The target is acyl-coenzyme A:6-aminopenicillanic acid acyl-transferase.

Target sequence: MSGALSLDLSGSATERGRGQARAGMTPQVRAATLGRVEAARAEGLLDADAAVYLQVQHAFHMQTDPEGMAELDGIALGFGFDPYEMFIHLHLGTLRDLKGGAALEDGCSAWATGAGPDGPLVVKNRDFSGTHLGIQSVARHSGPDIRTGATLCLGSLGSPGAYSSGINARGLALADTQVAVNVHGVGWLRYFLMTRILARCSTVSEAIALIRSRPHAGGGTLVLADAGGATATVELGAAGPQIETGSLSLRTNHYVTPALEKDTMLPEGDCIASNSRQRFSFLSGVLPAGTWDRAAACSVMATHPQDGAPLCQHGAADGTQTIASAVYSCAAPGLLACTGSPCRSEWISHDLTG

Starting minibinder sequence: MTEKEFARLFIARLDFDKTDLSPEEMNEINMEALEEVIEEYREEIKAVPGYTYKEVIELFKKMFKEFKKKVKERIKERKKRKKR

The two are predicted to dock like this:
């Protein structure tokens, strides 16, 4: 008996975070979070300068997003982990970029369309290596700070609400991609930003206003769509976000805007970095030409290298593989998800029933 | 970023030089010096959101250097009073 983990998390942000522990799997979650921090510490990544930056980042988020920090505290409490160590875990990509050890171990192909037979969609494959395999969950969140009514998010246990992607009951959906960059700053870490967008925003326009209201830590992108058919692509630069709106949005693991393209690092020998441009080029060609209902979205995200691009990857157990795939439907808010490779895993339907 | 939040960064990094002064006296000196530095840099601390990683590290190092200078001066002052 195996299937996707599914959680219904309600109450305060702290209570929702604590509720993740009902899934069990504490040793696996520890390996995927605190284990990565322990390894980073052993490598010397967490030096005195990093400690200053992390404390400043912590202070920023406590002031800017107290509910997001309360959710993280709740997650830590539920699993019996130190909340500050969990906060460090979320910053490891940023610190590796800053310290010369950049790696794109968290790969992504994400797109959004404002039109199609099933209405607007946000679609994501998540590629990852190592310790996150087997801890994917679909979590429904509700509570007083979730002013949009509820959210439905596919992500990893041990992470706040919209760690990878999500949708709210108003039909606003989003997904991120990792981009390794040579410039970071003090501001929103995107996982907290994504969660807060879903909690407070009903439209792409409102999400853009929130994104512009405070500085960003940098690195990563968002693609968004709403029930009205607007889409946006956001490159989350530390010097300022670069935003494109329209009816189709697409990003993989590099920046393409003139302002931020130069900041992208694509490390040599990194499997995700080596095919990021191929994945982007393939999707750039096929997405405008297609008619995208949910079934077509699932099918394209199962594409293998011999069929055009490595959107669906099957590395060895210690290599990079596609660990989750999601199709969010904005018009009838819901999610079609698999917690494994989209070409061979069961797709399970989840909806936001109120 | 509030002044209290930034003060915590300094408190976490306090290093007590070996002196003939009591731990209570050293704590007073550290807190007084910290208060002065925080007041001197109040506007820069408020502007930290939006700084790059390098800019925030540079600011902190500048403030910590000034803090250590003020601690050293106050230690000398206390020792002069005790030698009367």

All structures and rankings here are computational predictions, not laboratory measurements.

## Design 1: Glu5Met/Phe60Trp

In the starting binder, Glu5 in helix 1 rests against target Ala59, and Phe60 in helix 3 against target Val52. The design ranks about level with the start and is set aside. Met5 meets target Gln55 and Val56 instead, Trp60 stays on target Val52, and binder Met1 loses target Ala59. The gains and losses may cancel.

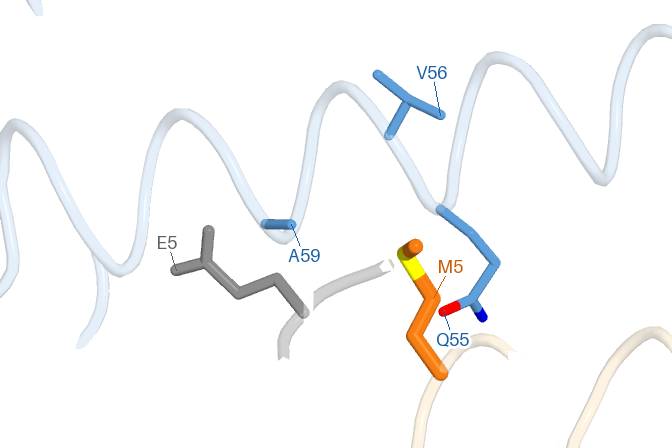
Glu5Met, with the old binder laid onto the new pose: old side chain gray, new orange, and target Gln55, Val56 and Ala59 blue. In every panel, a dashed line is a polar contact in that particular model; only those that persist from model to model count as bonds in the text.

## Design 2: Leu9Tyr/Tyr51Val

Binder Leu9 in helix 1 contacts target Gln55, while loop residue Tyr51 shares a backbone hydrogen bond with target Val186. The ranking is essentially unchanged, so the start is retained. Tyr9 shifts to target Val52, and binder Phe60 gains target Val56. Val51 preserves the hydrogen bond, presumably because it uses only main-chain atoms.

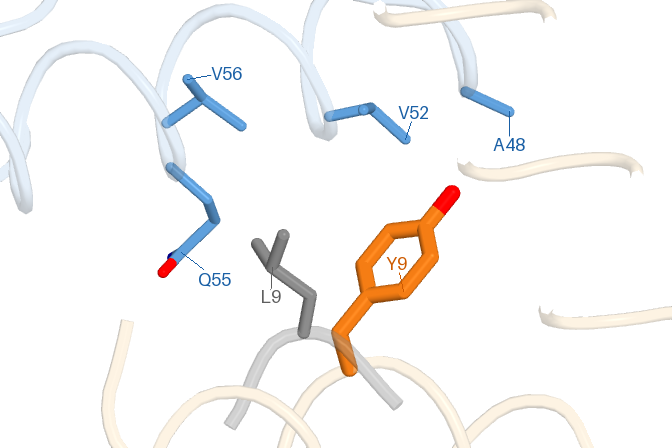
Leu9Tyr beside target Val52, Gln55 and Val56.

## Design 3: Leu9Ile/Val56Glu

Binder Leu9 touches target Gln55, and binder Val56 in helix 3 touches the target's own Val56. This design ranks far lower than the start, and no reliable pose emerges. Burying a charged glutamate against a nonpolar surface is a likelier cause than the conservative change at position 9.

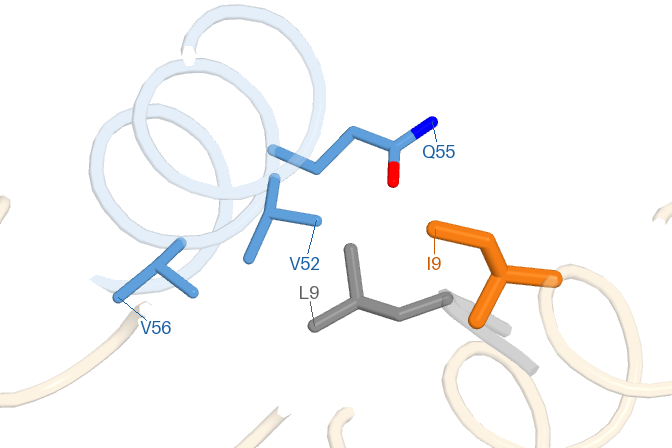
Leu9Ile laid onto the earlier pose, near target Val52, Gln55 and Val56.

## Design 4: Leu9Ser/Val56Tyr

The same binder positions, facing target Gln55 and Val56, now receive serine and tyrosine. The result ranks alongside the start and is not kept. Ser9 still reaches target Gln55, Tyr56 spans target Val52, Val56 and Val186, and binder Glu5 gains target Gln63. This cluster of valines appears to accept an aromatic ring more readily than a charge.

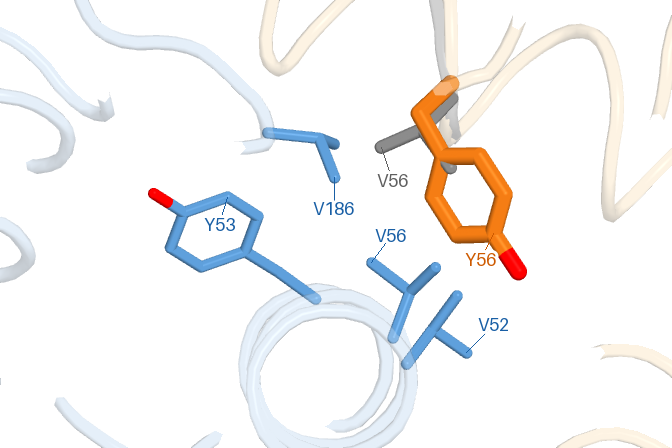
Val56Tyr among target Val52, Tyr53, Val56 and Val186.

## Design 5: Pro49Gly/Tyr53Leu

Pro49 in the binder's loop lies against target Phe60. Binder Tyr53 in helix 3 contacts target Asp49, Tyr53 and Leu98, hydrogen-bonds to target Lys99, and shares a backbone hydrogen bond with target His184. The pair ranks far lower than the start. The binder cannot be placed with confidence, possibly because glycine loosens the loop and leucine lacks tyrosine's ring and hydroxyl.

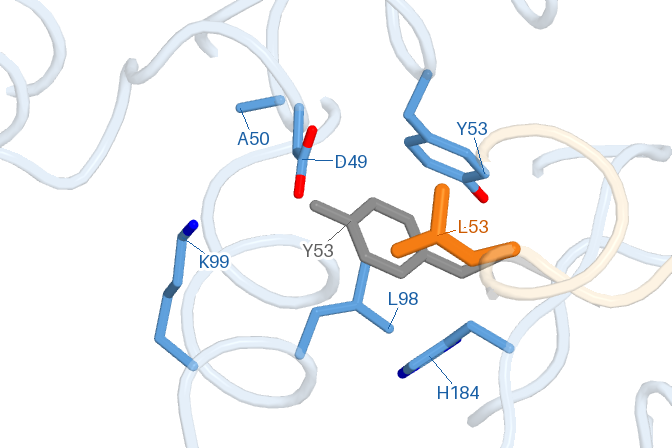
Tyr53Leu with target Asp49, Tyr53, Leu98, Lys99 and His184.

## Design 6: Tyr53Ile/Ile57Met

Binder Tyr53, the partner of target Lys99, changes along with Ile57, which touches target Asp49 and Val52 one turn further on. Against the start, the design ranks much lower. Ile53 keeps target Tyr53, Leu98 and His184 but loses Asp49 and Lys99. Met57 retains its partners, yet binder Val56 and Phe60 lose theirs. Either substitution could be unseating helix 3.

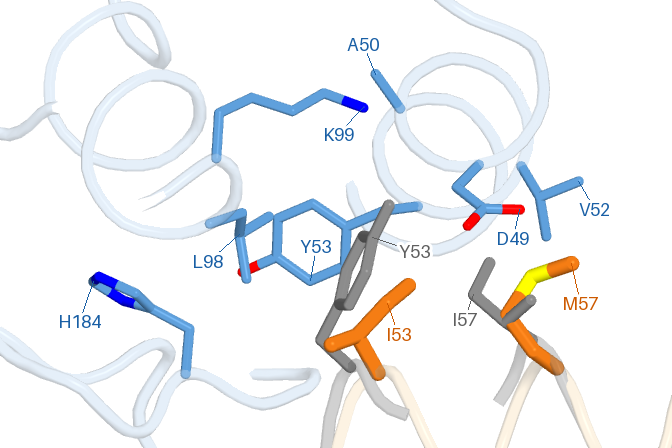
Tyr53Ile/Ile57Met near target Asp49, Val52, Tyr53, Leu98 and Lys99.

## Design 7: Leu9Ile/Phe60Tyr

Binder Leu9 sits against target Gln55, and binder Phe60 against target Val52. This design ranks higher than the start, and both substitutions carry forward. Ile9 contacts target Val56 as well as Gln55, while Tyr60 remains on target Val52. The added nonpolar packing may explain the gain, although neither substitution is isolated. Ile9's presence here also points to Val56Glu as the problem in design 3.

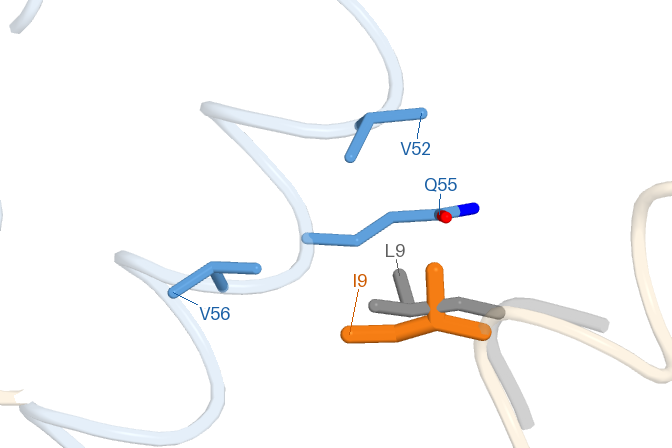
Leu9Ile facing target Val52, Gln55 and Val56.

## Design 8: Phe6Arg/Arg13Met

In helix 1 of the best design so far, Phe6 only grazes target Val56 and Arg13 lies against target Val52. The new design ranks lower and is dropped. Arg6 brushes target Gln55 and Ala59, and Met13 stays on target Val52. Binder Met1 and Tyr60 gain contacts, but binder Ile9 loses target Val56 and binder Val56 loses target Val186. Those nonpolar losses may outweigh the gains.

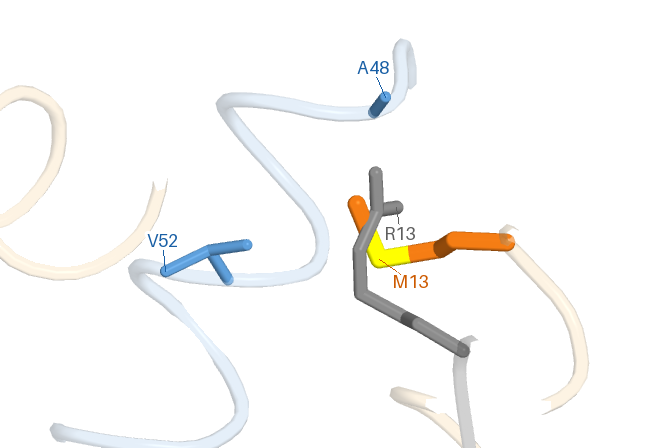
Arg13Met beside target Ala48 and Val52.

## Design 9: Pro49Asp/Val56Leu

Binder Pro49 now touches target Phe60 and Pro215, and binder Val56 touches target Val56 and Val186. The ranking hardly moves, leaving design 7 in place. Binder Asp49 trades target Pro215 for a salt bridge with target Arg214. Leu56 trades target Val186 for target Tyr53, and binder Val48 also leaves Val186. The new interactions may merely offset the lost packing.

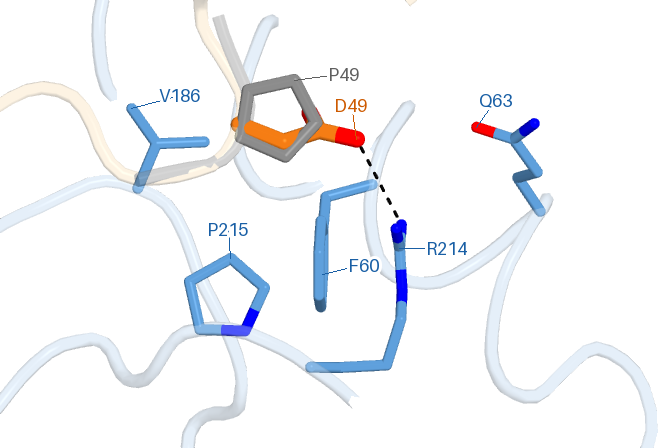
Pro49Asp with target Phe60, Val186, Arg214 and Pro215.

## Design 10: Arg13Phe/Tyr53Arg

These substitutions replace binder Arg13, on target Val52, and binder Tyr53, whose partners include target Tyr53, Leu98 and Lys99. The result ranks far lower than the best design so far. Without a dependable pose the cause is uncertain, but arginine would bring positive charge near target Lys99, and designs 5 and 6 also fall sharply without this tyrosine.

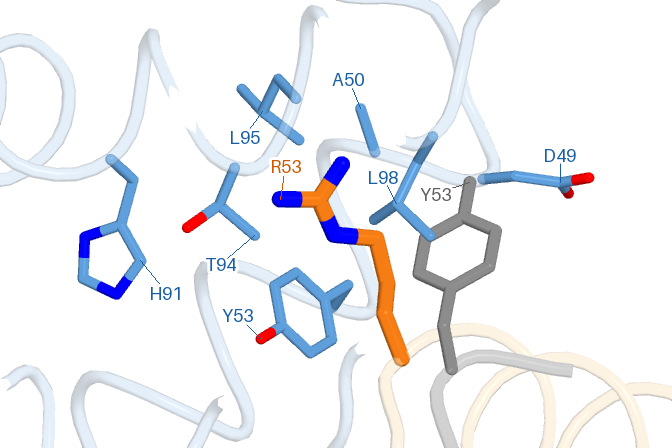
Tyr53Arg laid onto the earlier pose, near target Asp49, Tyr53, Leu95 and Leu98.

## Design 11: Ile9Asn/Arg13Met

Binder Ile9 covers target Gln55 and Val56, with binder Arg13 on target Val52. Changing both gives a design that ranks lower than design 7. Asn9 and Met13 each contact only target Gln55, and binder Val56 loses target Val186. As in design 8, poorer coverage of the target's valines is a plausible reason.

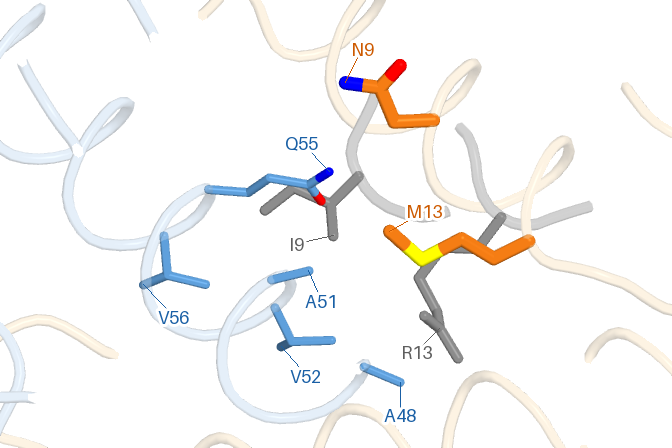
Ile9Asn/Arg13Met facing target Ala51, Val52, Gln55 and Val56.

## Design 12: Arg13Val/Phe64Lys

Binder Arg13 touches target Val52, whereas Phe64 in helix 3 has no consistent target partner. Ranking higher than design 7, this becomes the best design so far. Val13 fits against target Ala51, Val52 and Gln55, and binder Ala12 gains target Gln55. Lys64 makes no lasting contact. The compact valine may let helix 1 sit closer, though an indirect contribution from Lys64 remains possible.

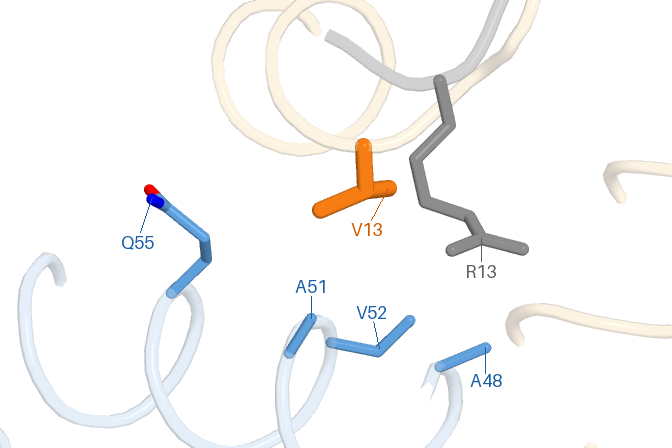
Arg13Val beside target Ala48, Ala51, Val52 and Gln55.

## Design 13: Pro49Asp/Ile57Met

Binder Pro49 meets target Phe60 and Pro215, and binder Ile57 meets target Asp49 and Val52. Compared with design 12, the pair ranks far lower, with no trustworthy pose. Pro49Asp is tolerated in design 9, while Ile57Met also accompanies the drop in design 6. Flexible methionine is therefore the stronger suspect, although the backgrounds differ.

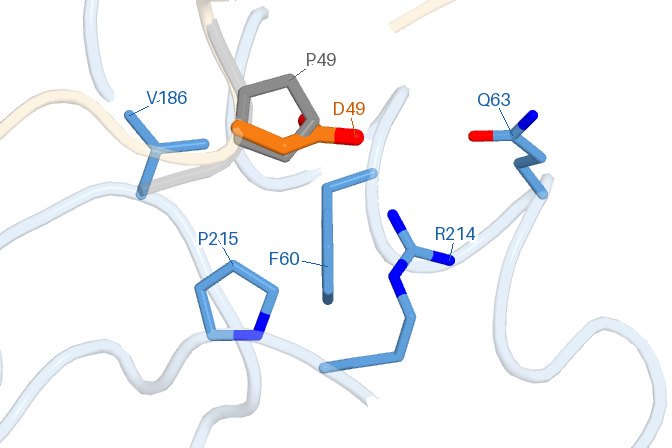
Pro49Asp laid onto the earlier pose, near target Phe60, Arg214 and Pro215.

## Design 14: Ile45Gly/Lys54Ala

Neither Ile45 in binder helix 2 nor Lys54 in helix 3 steadily contacts the target. The design ranks much lower than the best design so far. The pose shifts: binder Met1 leaves target Val56 and Ala59, Ile9 exchanges target Gln55 for target Phe60, and binder Val13 and Tyr51 gain contacts. The substituted positions still lack steady contacts, so the effect is probably indirect, perhaps through glycine destabilizing helix 2.

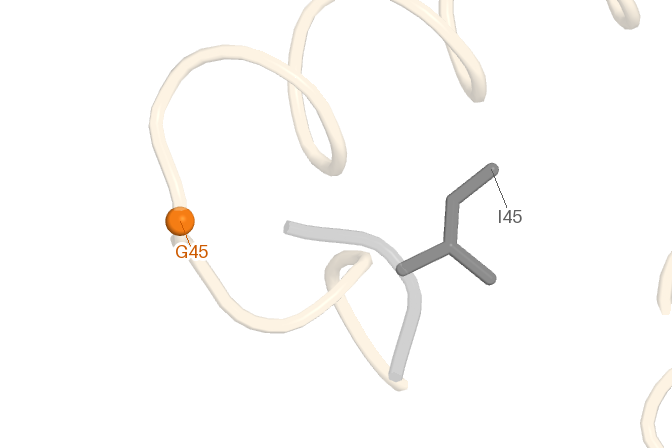
Ile45Gly, with the old binder laid onto the new pose and no target residue close enough to draw.

## What the predictions favor

Design 12 is the best overall. It carries Leu9Ile/Arg13Val/Phe60Tyr/Phe64Lys, ranks far higher than the start, and has a confidently predicted interface.

Final sequence: MTEKEFARIFIAVLDFDKTDLSPEEMNEINMEALEEVIEEYREEIKAVPGYTYKEVIELYKKMKKEFKKKVKERIKERKKRKKR

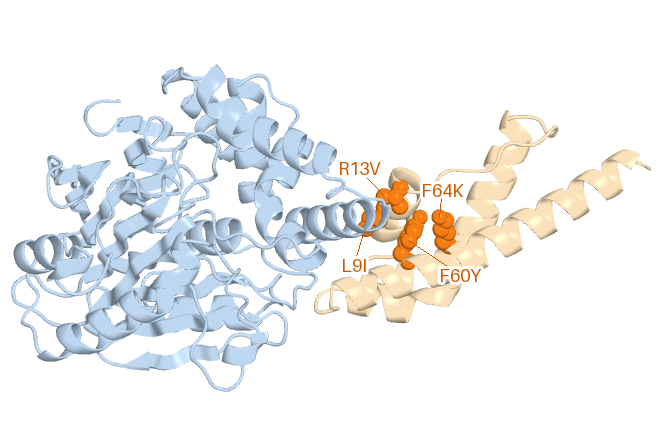
The final complex, with the target pale blue, the binder pale orange and the substituted side chains as orange spheres.

The predictions favor close nonpolar packing along the target helix bearing Ala51, Val52, Gln55 and Val56. Branched Ile9 and Val13 supply this from binder helix 1, supported by Met1 and Ala12. In binder helix 3, they favor tyrosine at 53 for packing and a hydrogen bond to target Lys99, a hydrophobic or aromatic residue at 56, isoleucine at 57 and an aromatic ring at 60. Binder Lys61, never varied, forms a salt bridge with target Asp49. The binder's loop holds target Val186 through the backbone at positions 50 and 51, while Pro49 covers target Phe60 and Pro215.

Because every substitution is tested in a pair, the cautions are inferences: avoid replacing binder Tyr53, burying charge at 56, placing methionine at 13 or 57 or asparagine at 9, and introducing glycine at 45.